# Binder edits against a PTS EIIA type-2 domain

The target is a PTS EIIA type-2 domain-containing protein from unclassified Candidatus Epulonipiscium.

Target sequence: MSDLIVKDLVCLKLKASDKTDAIRQMAKLIEKQGRLESYEEYVKSVLDRENEFSTNMGMGIAIPHGKSASVKVPTVAFAKVKKAMDWGEDDDPINMIFLLAVPGNDETNANEHLRILAALSRKLIHDEFRESLLKAKNENTIVSIISSVL

Starting binder sequence: NEEEEEEEEEERERERREAIRIFEDLAEEFESFLKKNGGDEGLVRFFEKILRHVLSELLEFLSQ

Co-folded model of the target and the binder:
């Protein structure tokens, strides 16, 4: 799906009090795009997964994700935080967040979560890719960069 | 109806094979990248965390 991420799913200066607040704010972007049946059910799925084991991947990156019947279409939201923030116990602060949403009740999308996570991680290991996201000053540049690897 | 069920089973099997391929390809790519980049602690941790999440998704999917 070539519209996994669009301009309104990008926040360049997210201000959140903690991990839960960040997830809720980013999920609101997804809801505003009409992509969720139930905002609270999706948020619960993300927080439940986060509680199993933290999605702080190191290198300043968090990839919270949720597979839920409430998700209508696969979606990626992206945020840069204004100030590096905690994401999980004993992990370094993060400055970029990729929030993933995948339908949980559709067999035709069974591997979409894996495909997105794999595609992102292949690029995130490269310093120049992470730097291009950090340097980007508008949402359309972010969409262009992330869409190119999905 | 029997034809429809057969098509659905074939699709599920293709998805299973794809899921396994995704994990294997990613693990190989990470290993190759680590060899090239000399075992950076941050990079090793990133690979471990990513592969843990991918494996978890794969195992959940295969148990269906």
């Amino acid at each position: 799906m070539s519209d996994l991420i669009v301009k309104d799913l990008v926040c360049l200066k997210l201000k959140a009090s903690d991990k839960t607040d960040a997830i809720r704010q980013m999920a609101k972007l997804i809801e505003k795009q009409g992509r969720l049946e139930s905002y609270e059910e999706y948020v619960k799925s993300v927080l439940d997964r986060e509680n199993e084991f933290s999605t702080n991947m190191g290198m300043g990156i968090a990839i919270p994700h949720g597979k839920s019947a409430s998700v209508k279409v696969p979606t990626v939201a992206f945020a840069k935080v204004k100030k590096a923030m905690d994401w999980g116990e004993d992990d370094d602060p993060i400055n970029m967040i990729f929030l993933l949403a995948v339908p949980g009740n559709d067999e035709t999308n069974a591997n979409e979560h894996l495909r997105i996570l794999a595609a992102l991680s292949r690029k995130l290991i490269h310093d120049e890719f992470r730097e291009s996201l950090l340097k980007a000053k508008n949402e359309n540049t972010i969409v262009s960069i992330i869409s190119s690897v999905l | 109806n029997e034809e429809e069920e057969e098509e659905e089973e074939e699709e599920r099997e293709r998805e299973r094979r794809e899921a396994i391929r995704i994990f294997e390809d990613l693990a190989e790519e990470f290993e190759s990248f680590l060899k090239k980049n000399g075992g950076d602690e941050g990079l090793v941790r990133f690979f471990e965390k990513i592969l843990r999440h991918v494996l978890s998704e794969l195992l959940e999917f295969l148990s269906q």

Every structure and outcome here is a computed prediction, and none comes from measurement.

## Both helices of the binder

Q: Would the E29P, S56T, E57V variant hurt the starting binder's grip on the target?

A: Yes, predicted binding is far weaker. In the binder's first helix, Pro29 gives up a salt bridge to target Arg122, and proline may also distort the helix. In the second, Thr56 still packs on target Phe53. Val57 stays against target His113 and Leu114 but loses glutamate's hydrogen bond to His113 and salt bridge to target Arg49. Any of these edits may share the blame.

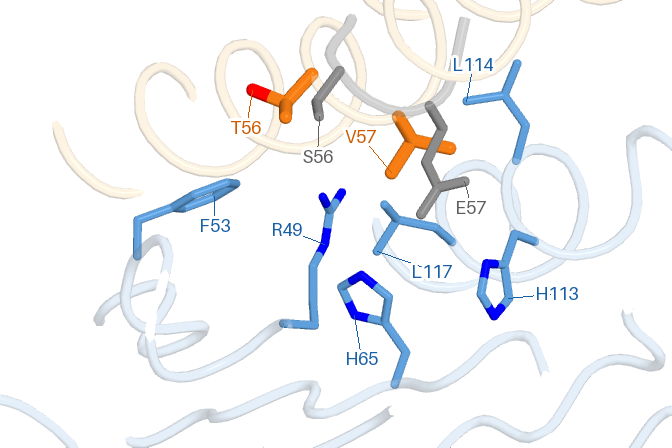
E57V and S56T near target Arg49, Phe53, His113 and Leu114, with old side chains gray, new ones orange and target residues blue. Each close-up shows one of several predicted models, with close polar atoms joined by dashes; some don't hold up in repeat predictions, and the text doesn't count them.

Q: Would swapping the running best, still the starting design, for the F33L, H53N, V54A variant improve our hit?

A: No, the prediction is a lateral change. Binder Leu33 keeps target Ile125 but loses His126, and Ala54 scarcely reaches target Leu114 and Leu117, where valine packed. Asn53 gives up most of histidine's contacts but hydrogen-bonds to target Arg49, which may compensate.

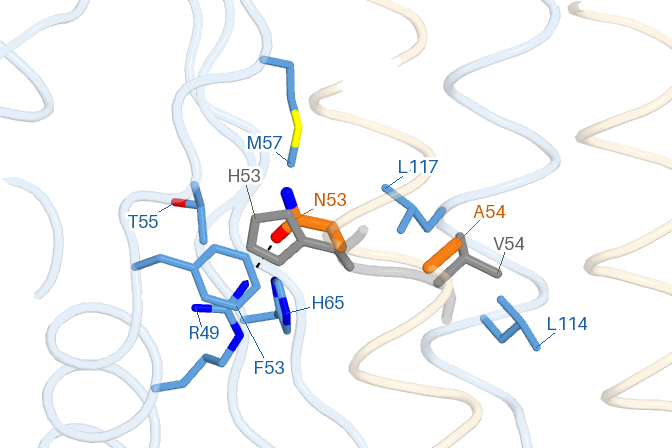
H53N and V54A near target Arg49, Met57, Leu114 and Leu117.

Q: Is the binder worse after F46A and F61E?

A: Yes, it is predicted to bind worse. Binder Phe46 spans target Met57, Met59, Ser121, Leu124 and Ile125, whereas alanine reaches only Met59. Binder Glu61 merely grazes target Ala110, where phenylalanine packed. Lost hydrophobic burial is the likely cost.

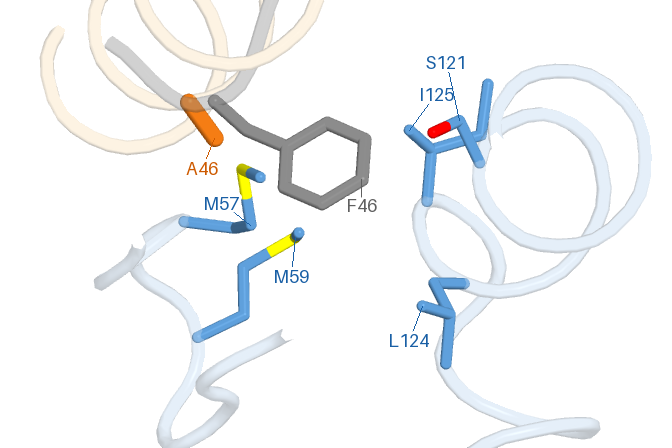
F46A near target Met57, Met59, Leu124 and Ile125.

Q: Is binding enhanced by the E18K, F30H, L58Y variant?

A: No, predicted binding is diminished. Binder Lys18 cannot keep glutamate's salt bridge to the positive target Arg115. His30 loses phenylalanine's packing on target Ser121, and Tyr58 finds no steady partner where leucine brushed target Leu114. The separate costs are unknown.

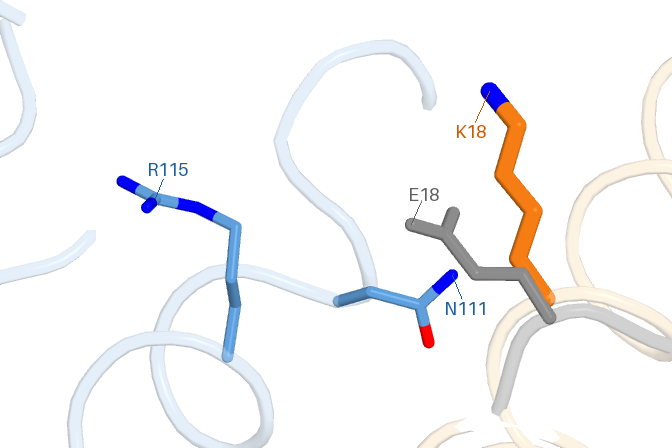
E18K near target Asn111 and Arg115.

## The target surface from Asn111 to Arg122

Q: Could E15N and E57L give the binder a tighter hold?

A: Yes, the modelled hold is tighter, and this variant becomes the running best. Binder Asn15 loses the salt bridge to target Arg115, keeps a backbone hydrogen bond to Asn111, and gains a hydrogen bond to Glu107 and packing on Ala110. Binder Leu57 sheds glutamate's polar bonds but still packs on target His113 and Leu114. Leucine plausibly suits this partly greasy site because it has no charge to bury. Valine makes similar contacts there, but it favors helices less and came with a proline edit.

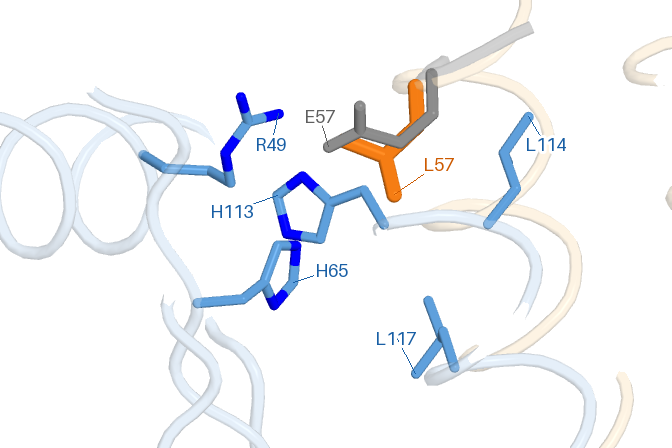
E57L near target Arg49, His113 and Leu114.

Q: Would the E18G, V54I variant hurt the binder's grip?

A: No, predicted binding holds steady, and neither edit is kept. Binder Gly18 loses the salt bridge to target Arg115 and the hydrogen bond to Asn111. Ile54 adds target Ala118 to valine's packing on Leu114 and Leu117. The effects may cancel, or both may be small.

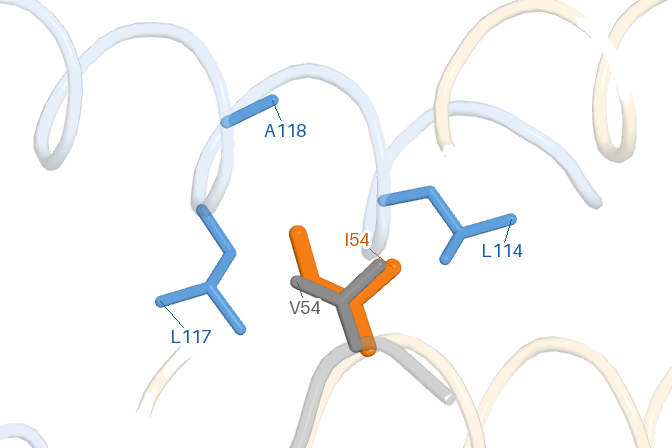
V54I near target Leu114, Leu117 and Ala118.

Q: Would swapping the running best for the E18Y, L26Y variant improve our hit?

A: No, a large setback is predicted. Binder Tyr18 packs on target Asn111 but loses the Arg115 salt bridge. Tyr26 keeps leucine's contacts with target Ala118 and Arg122 and adds a hydrogen bond to Ser121. Since the previous variant tolerates losing that salt bridge, suspicion falls on the bulky rings.

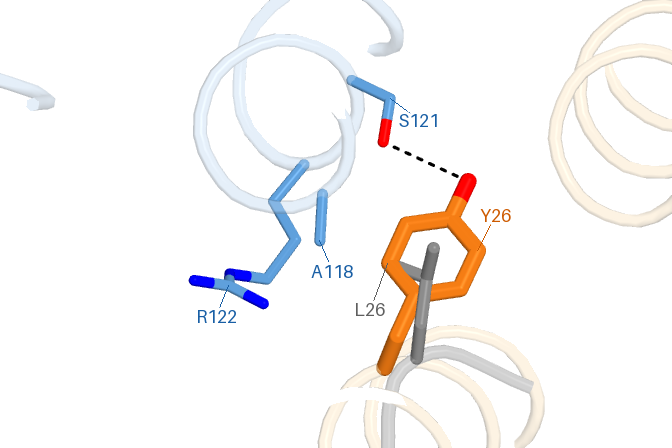
L26Y near target Ala118, Ser121 and Arg122.

Q: Is the binder worse after L26Y and E60D than the running best is?

A: Yes, predicted binding is far worse. Binder Asp60 keeps glutamate's salt bridge to target Arg49. Tyr26 again hydrogen-bonds to target Ser121, though it loses Arg122. The contacts do not explain so large a drop, but both tyrosine variants fare badly, suggesting that the ring fits poorly against this target helix.

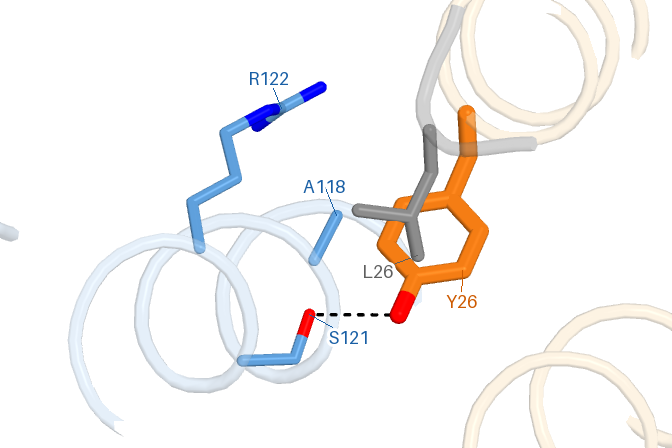
L26Y near target Ala118, Ser121 and Arg122.

## The middle of the binder's second helix

Q: Is binding enhanced by the F46M, I50V, V54A variant?

A: Yes, predicted binding is enhanced, and these edits join E15N and E57L in the running best. Binder Met46 keeps target Met59, Leu124 and Ile125 while releasing Met57 and Ser121. Val50 keeps isoleucine's contacts with target Met57 and Ser121, and Ala54 largely withdraws from target Leu114 and Leu117. Meanwhile, binder Leu57 gains target Leu117, and binder Leu58 gains target Leu114. Smaller side chains may let the helix settle more snugly, though no single edit can claim the credit.

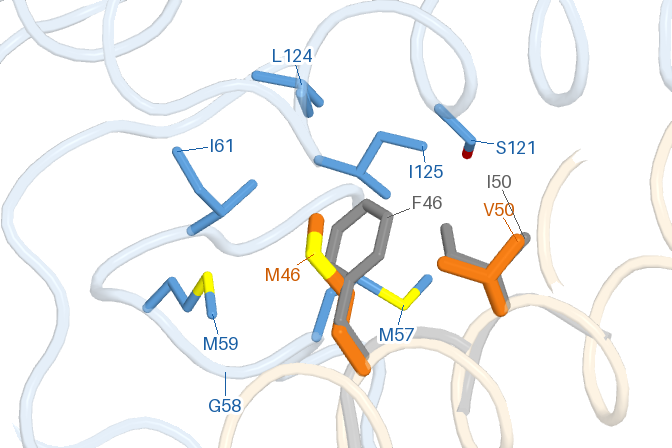
F46M and I50V near target Met57, Met59, Ser121, Leu124 and Ile125.

Q: Could E3Y, S56V and L57D give the binder a tighter hold?

A: No, the modelled hold is far looser. Binder position 3 has no steady contact either way, and Val56 packs on target Phe53, which serine only grazed. Asp57 gains a salt bridge to target Arg49 but abandons leucine's packing on His65, His113, Leu114 and Leu117. That looks like a poor trade.

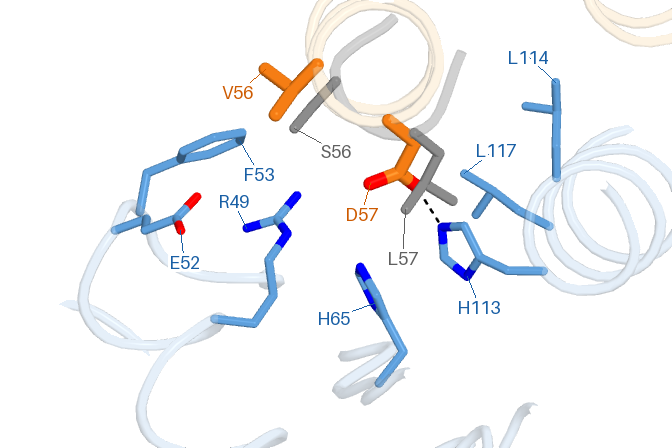
L57D and S56V near target Arg49, Phe53, His113, Leu114 and Leu117.

## Binder positions 30 and 53 and their surroundings

Q: Would the N15A, F30K, H53N variant hurt the binder's grip?

A: Yes, it is predicted to weaken binding. Binder Ala15 keeps the backbone bond to target Asn111 but loses Ala110. Lys30 forfeits phenylalanine's packing on target Ser121 and Ile125. Asn53 trades target Ser54, Thr55 and His65 for a hydrogen bond to Arg49. H53N appeared earlier in a neutral variant, so F30K is the likelier culprit.

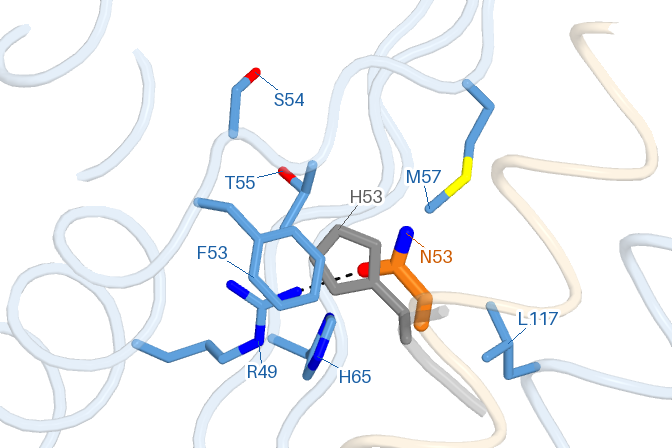
H53N near target Arg49, Phe53, Met57 and His65.

Q: Would swapping the running best for the F30V, R52Y variant improve our hit?

A: No, the prediction is a severe setback. Binder Tyr52 packs on target Phe53, as arginine did. Val30 is hydrophobic but apparently too short to reach target Ser121 and Ile125. Size seems to matter at position 30, although R52Y may also contribute.

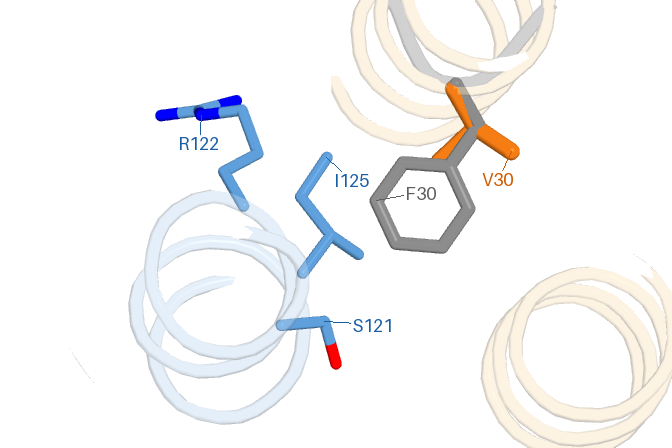
F30V near target Ser121, Arg122 and Ile125.

## Charged positions around the interface

Q: Is the binder worse after E11R and E60A?

A: Yes, it is predicted to bind far worse. Binder Arg11 forms a salt bridge to target Glu107 where glutamate had no steady partner, while Ala60 loses its salt bridge to target Arg49. Binder Leu57 also slips off target His65. These modest changes do not readily account for the size of the loss.

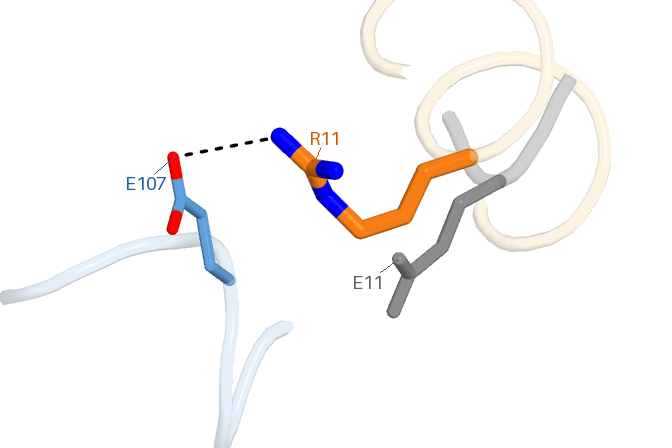
E11R near target Glu107.

Q: Is binding enhanced by the A19E, R45A, M46R variant?

A: No, predicted binding is greatly diminished, and no reliable bound structure emerges, so the new contacts are unknown. In the running best, binder Ala19 brushes target Asn111 and Leu114, Arg45 brushes target Asp90, and Met46 lies on target Met59, Leu124 and Ile125. Placing charges against hydrophobic surface at positions 19 and 46 is a plausible cause.

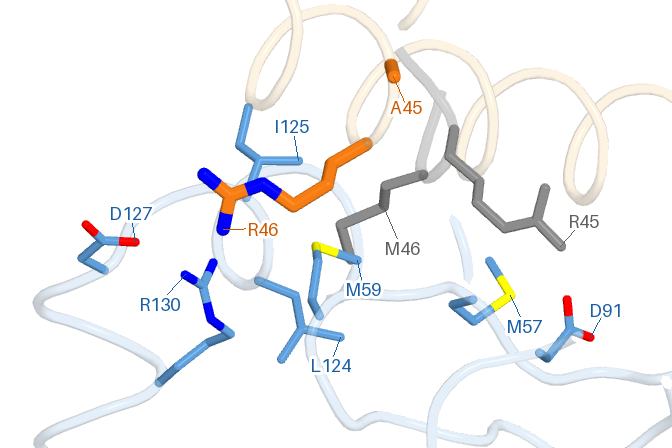
M46R and R45A near target Met59, Asp91, Leu124 and Ile125.

Q: Could N15E and H53N give the binder a tighter hold?

A: No, the predicted hold stays similar. Binder Glu15 matches asparagine's contacts with target Ala110 and Asn111, hinting that E57L drove the earlier gain. Asn53 again exchanges much of histidine's packing for a hydrogen bond to target Arg49. Binder Glu60 loses its salt bridge to that arginine, so this bridge may not be essential.

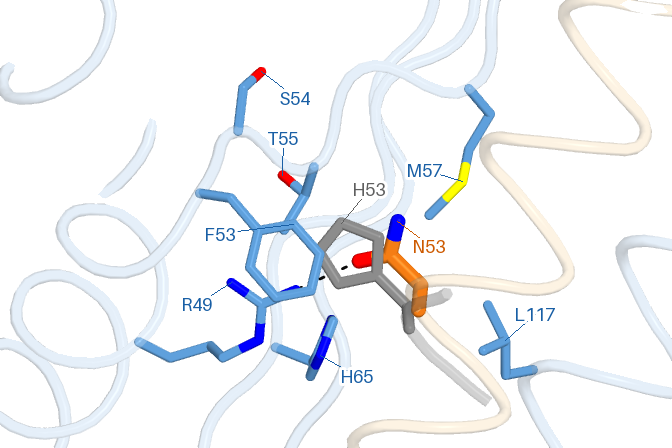
H53N near target Arg49, Phe53, Met57 and His65.

## Along the length of the binder's second helix

Q: Would the R52A, L57D variant hurt the binder's grip?

A: Yes, weaker binding is expected. Binder Ala52 loses most of arginine's contact with target Phe53. Asp57 bonds to target Arg49 and His113 but leaves His65, Leu114 and Leu117. Both aspartate variants lose ground, which suggests that polar bonds do not replace leucine's packing here.

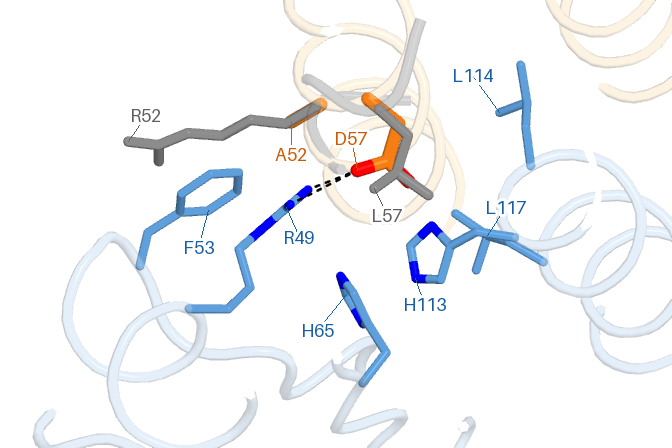
L57D and R52A near target Arg49, Phe53, His113 and Leu114.

Q: Would swapping the running best for the F30K, M46F, K49R variant improve our hit?

A: No, it is a predicted setback. Binder Phe46 regains target Met57 and Ser121. Binder Arg49 keeps lysine's contacts with target Asn56 and Met57 and moves its salt bridge from Asp91 to Asp90. Lys30 again loses target Ser121 and Ile125, making it a likely contributor.

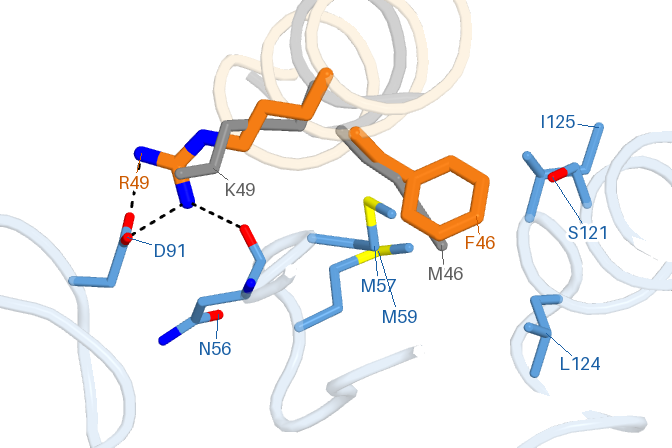
M46F and K49R near target Asn56, Met57, Met59 and Asp91.

Q: Is the binder worse after R52K and F61M than the running best is?

A: No, it is predicted to bind about the same, and the running best stays. Binder Lys52 packs on target Phe53 as arginine does, probably through its similarly long chain. Met61 rests on target Ala110, where phenylalanine rested on Asn111. Both positions seem to tolerate conservative changes.

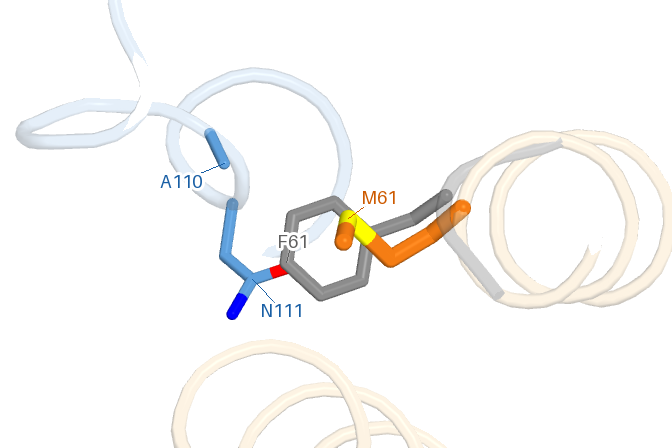
F61M near target Ala110 and Asn111.

## What this target wants from a binder

The best design overall carries E15N, F46M, I50V, V54A and E57L. It is predicted to bind better than the starting design, with a confidently modelled interface.

Final binder sequence: NEEEEEEEEEERERNRREAIRIFEDLAEEFESFLKKNGGDEGLVRMFEKVLRHALSLLLEFLSQ

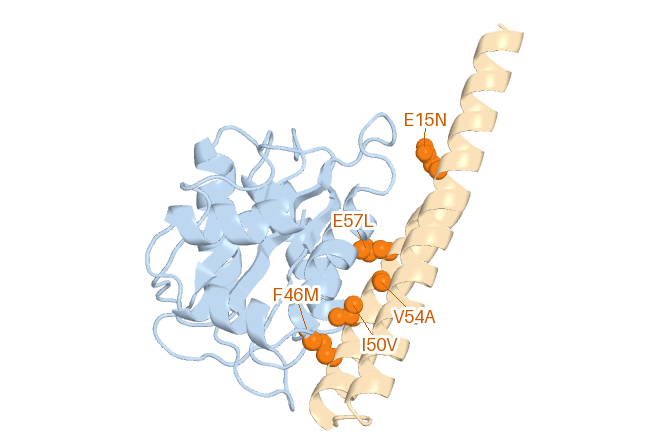
The whole final complex, with the target pale blue, the binder pale orange and side chains that differ from the start as orange spheres.

The predictions favor well-fitted hydrophobic packing from both binder helices. On the second, they favor Leu57 against target His113, Leu114 and Leu117, and Met46 against target Met59, Leu124 and Ile125, with the compact Val50 and Ala54 between them. On the first, they favor Leu26 against target Ala118 and the large, nonpolar Phe30 against target Ser121 and Ile125. Every variant that replaces binder Phe30 loses its contacts and fares worse.

Around this core, the best design pairs binder Glu18, Glu29, Lys49 and Glu60 with target Arg115, Arg122, Asp91 and Arg49, respectively, though none of these bridges is shown to be essential. Binder positions 15, 53 and 54 appear to accept alternatives, as do 52 and 61 if the change is conservative.

Because the edits come in groups, the cautions are inferences. In the binder, the predictions disfavor tyrosine at 26, proline at 29, small or polar residues at 30, alanine or arginine at 46, and aspartate at 57. An added hydrogen bond or salt bridge is no assurance of better predicted binding, least of all when it costs hydrophobic packing.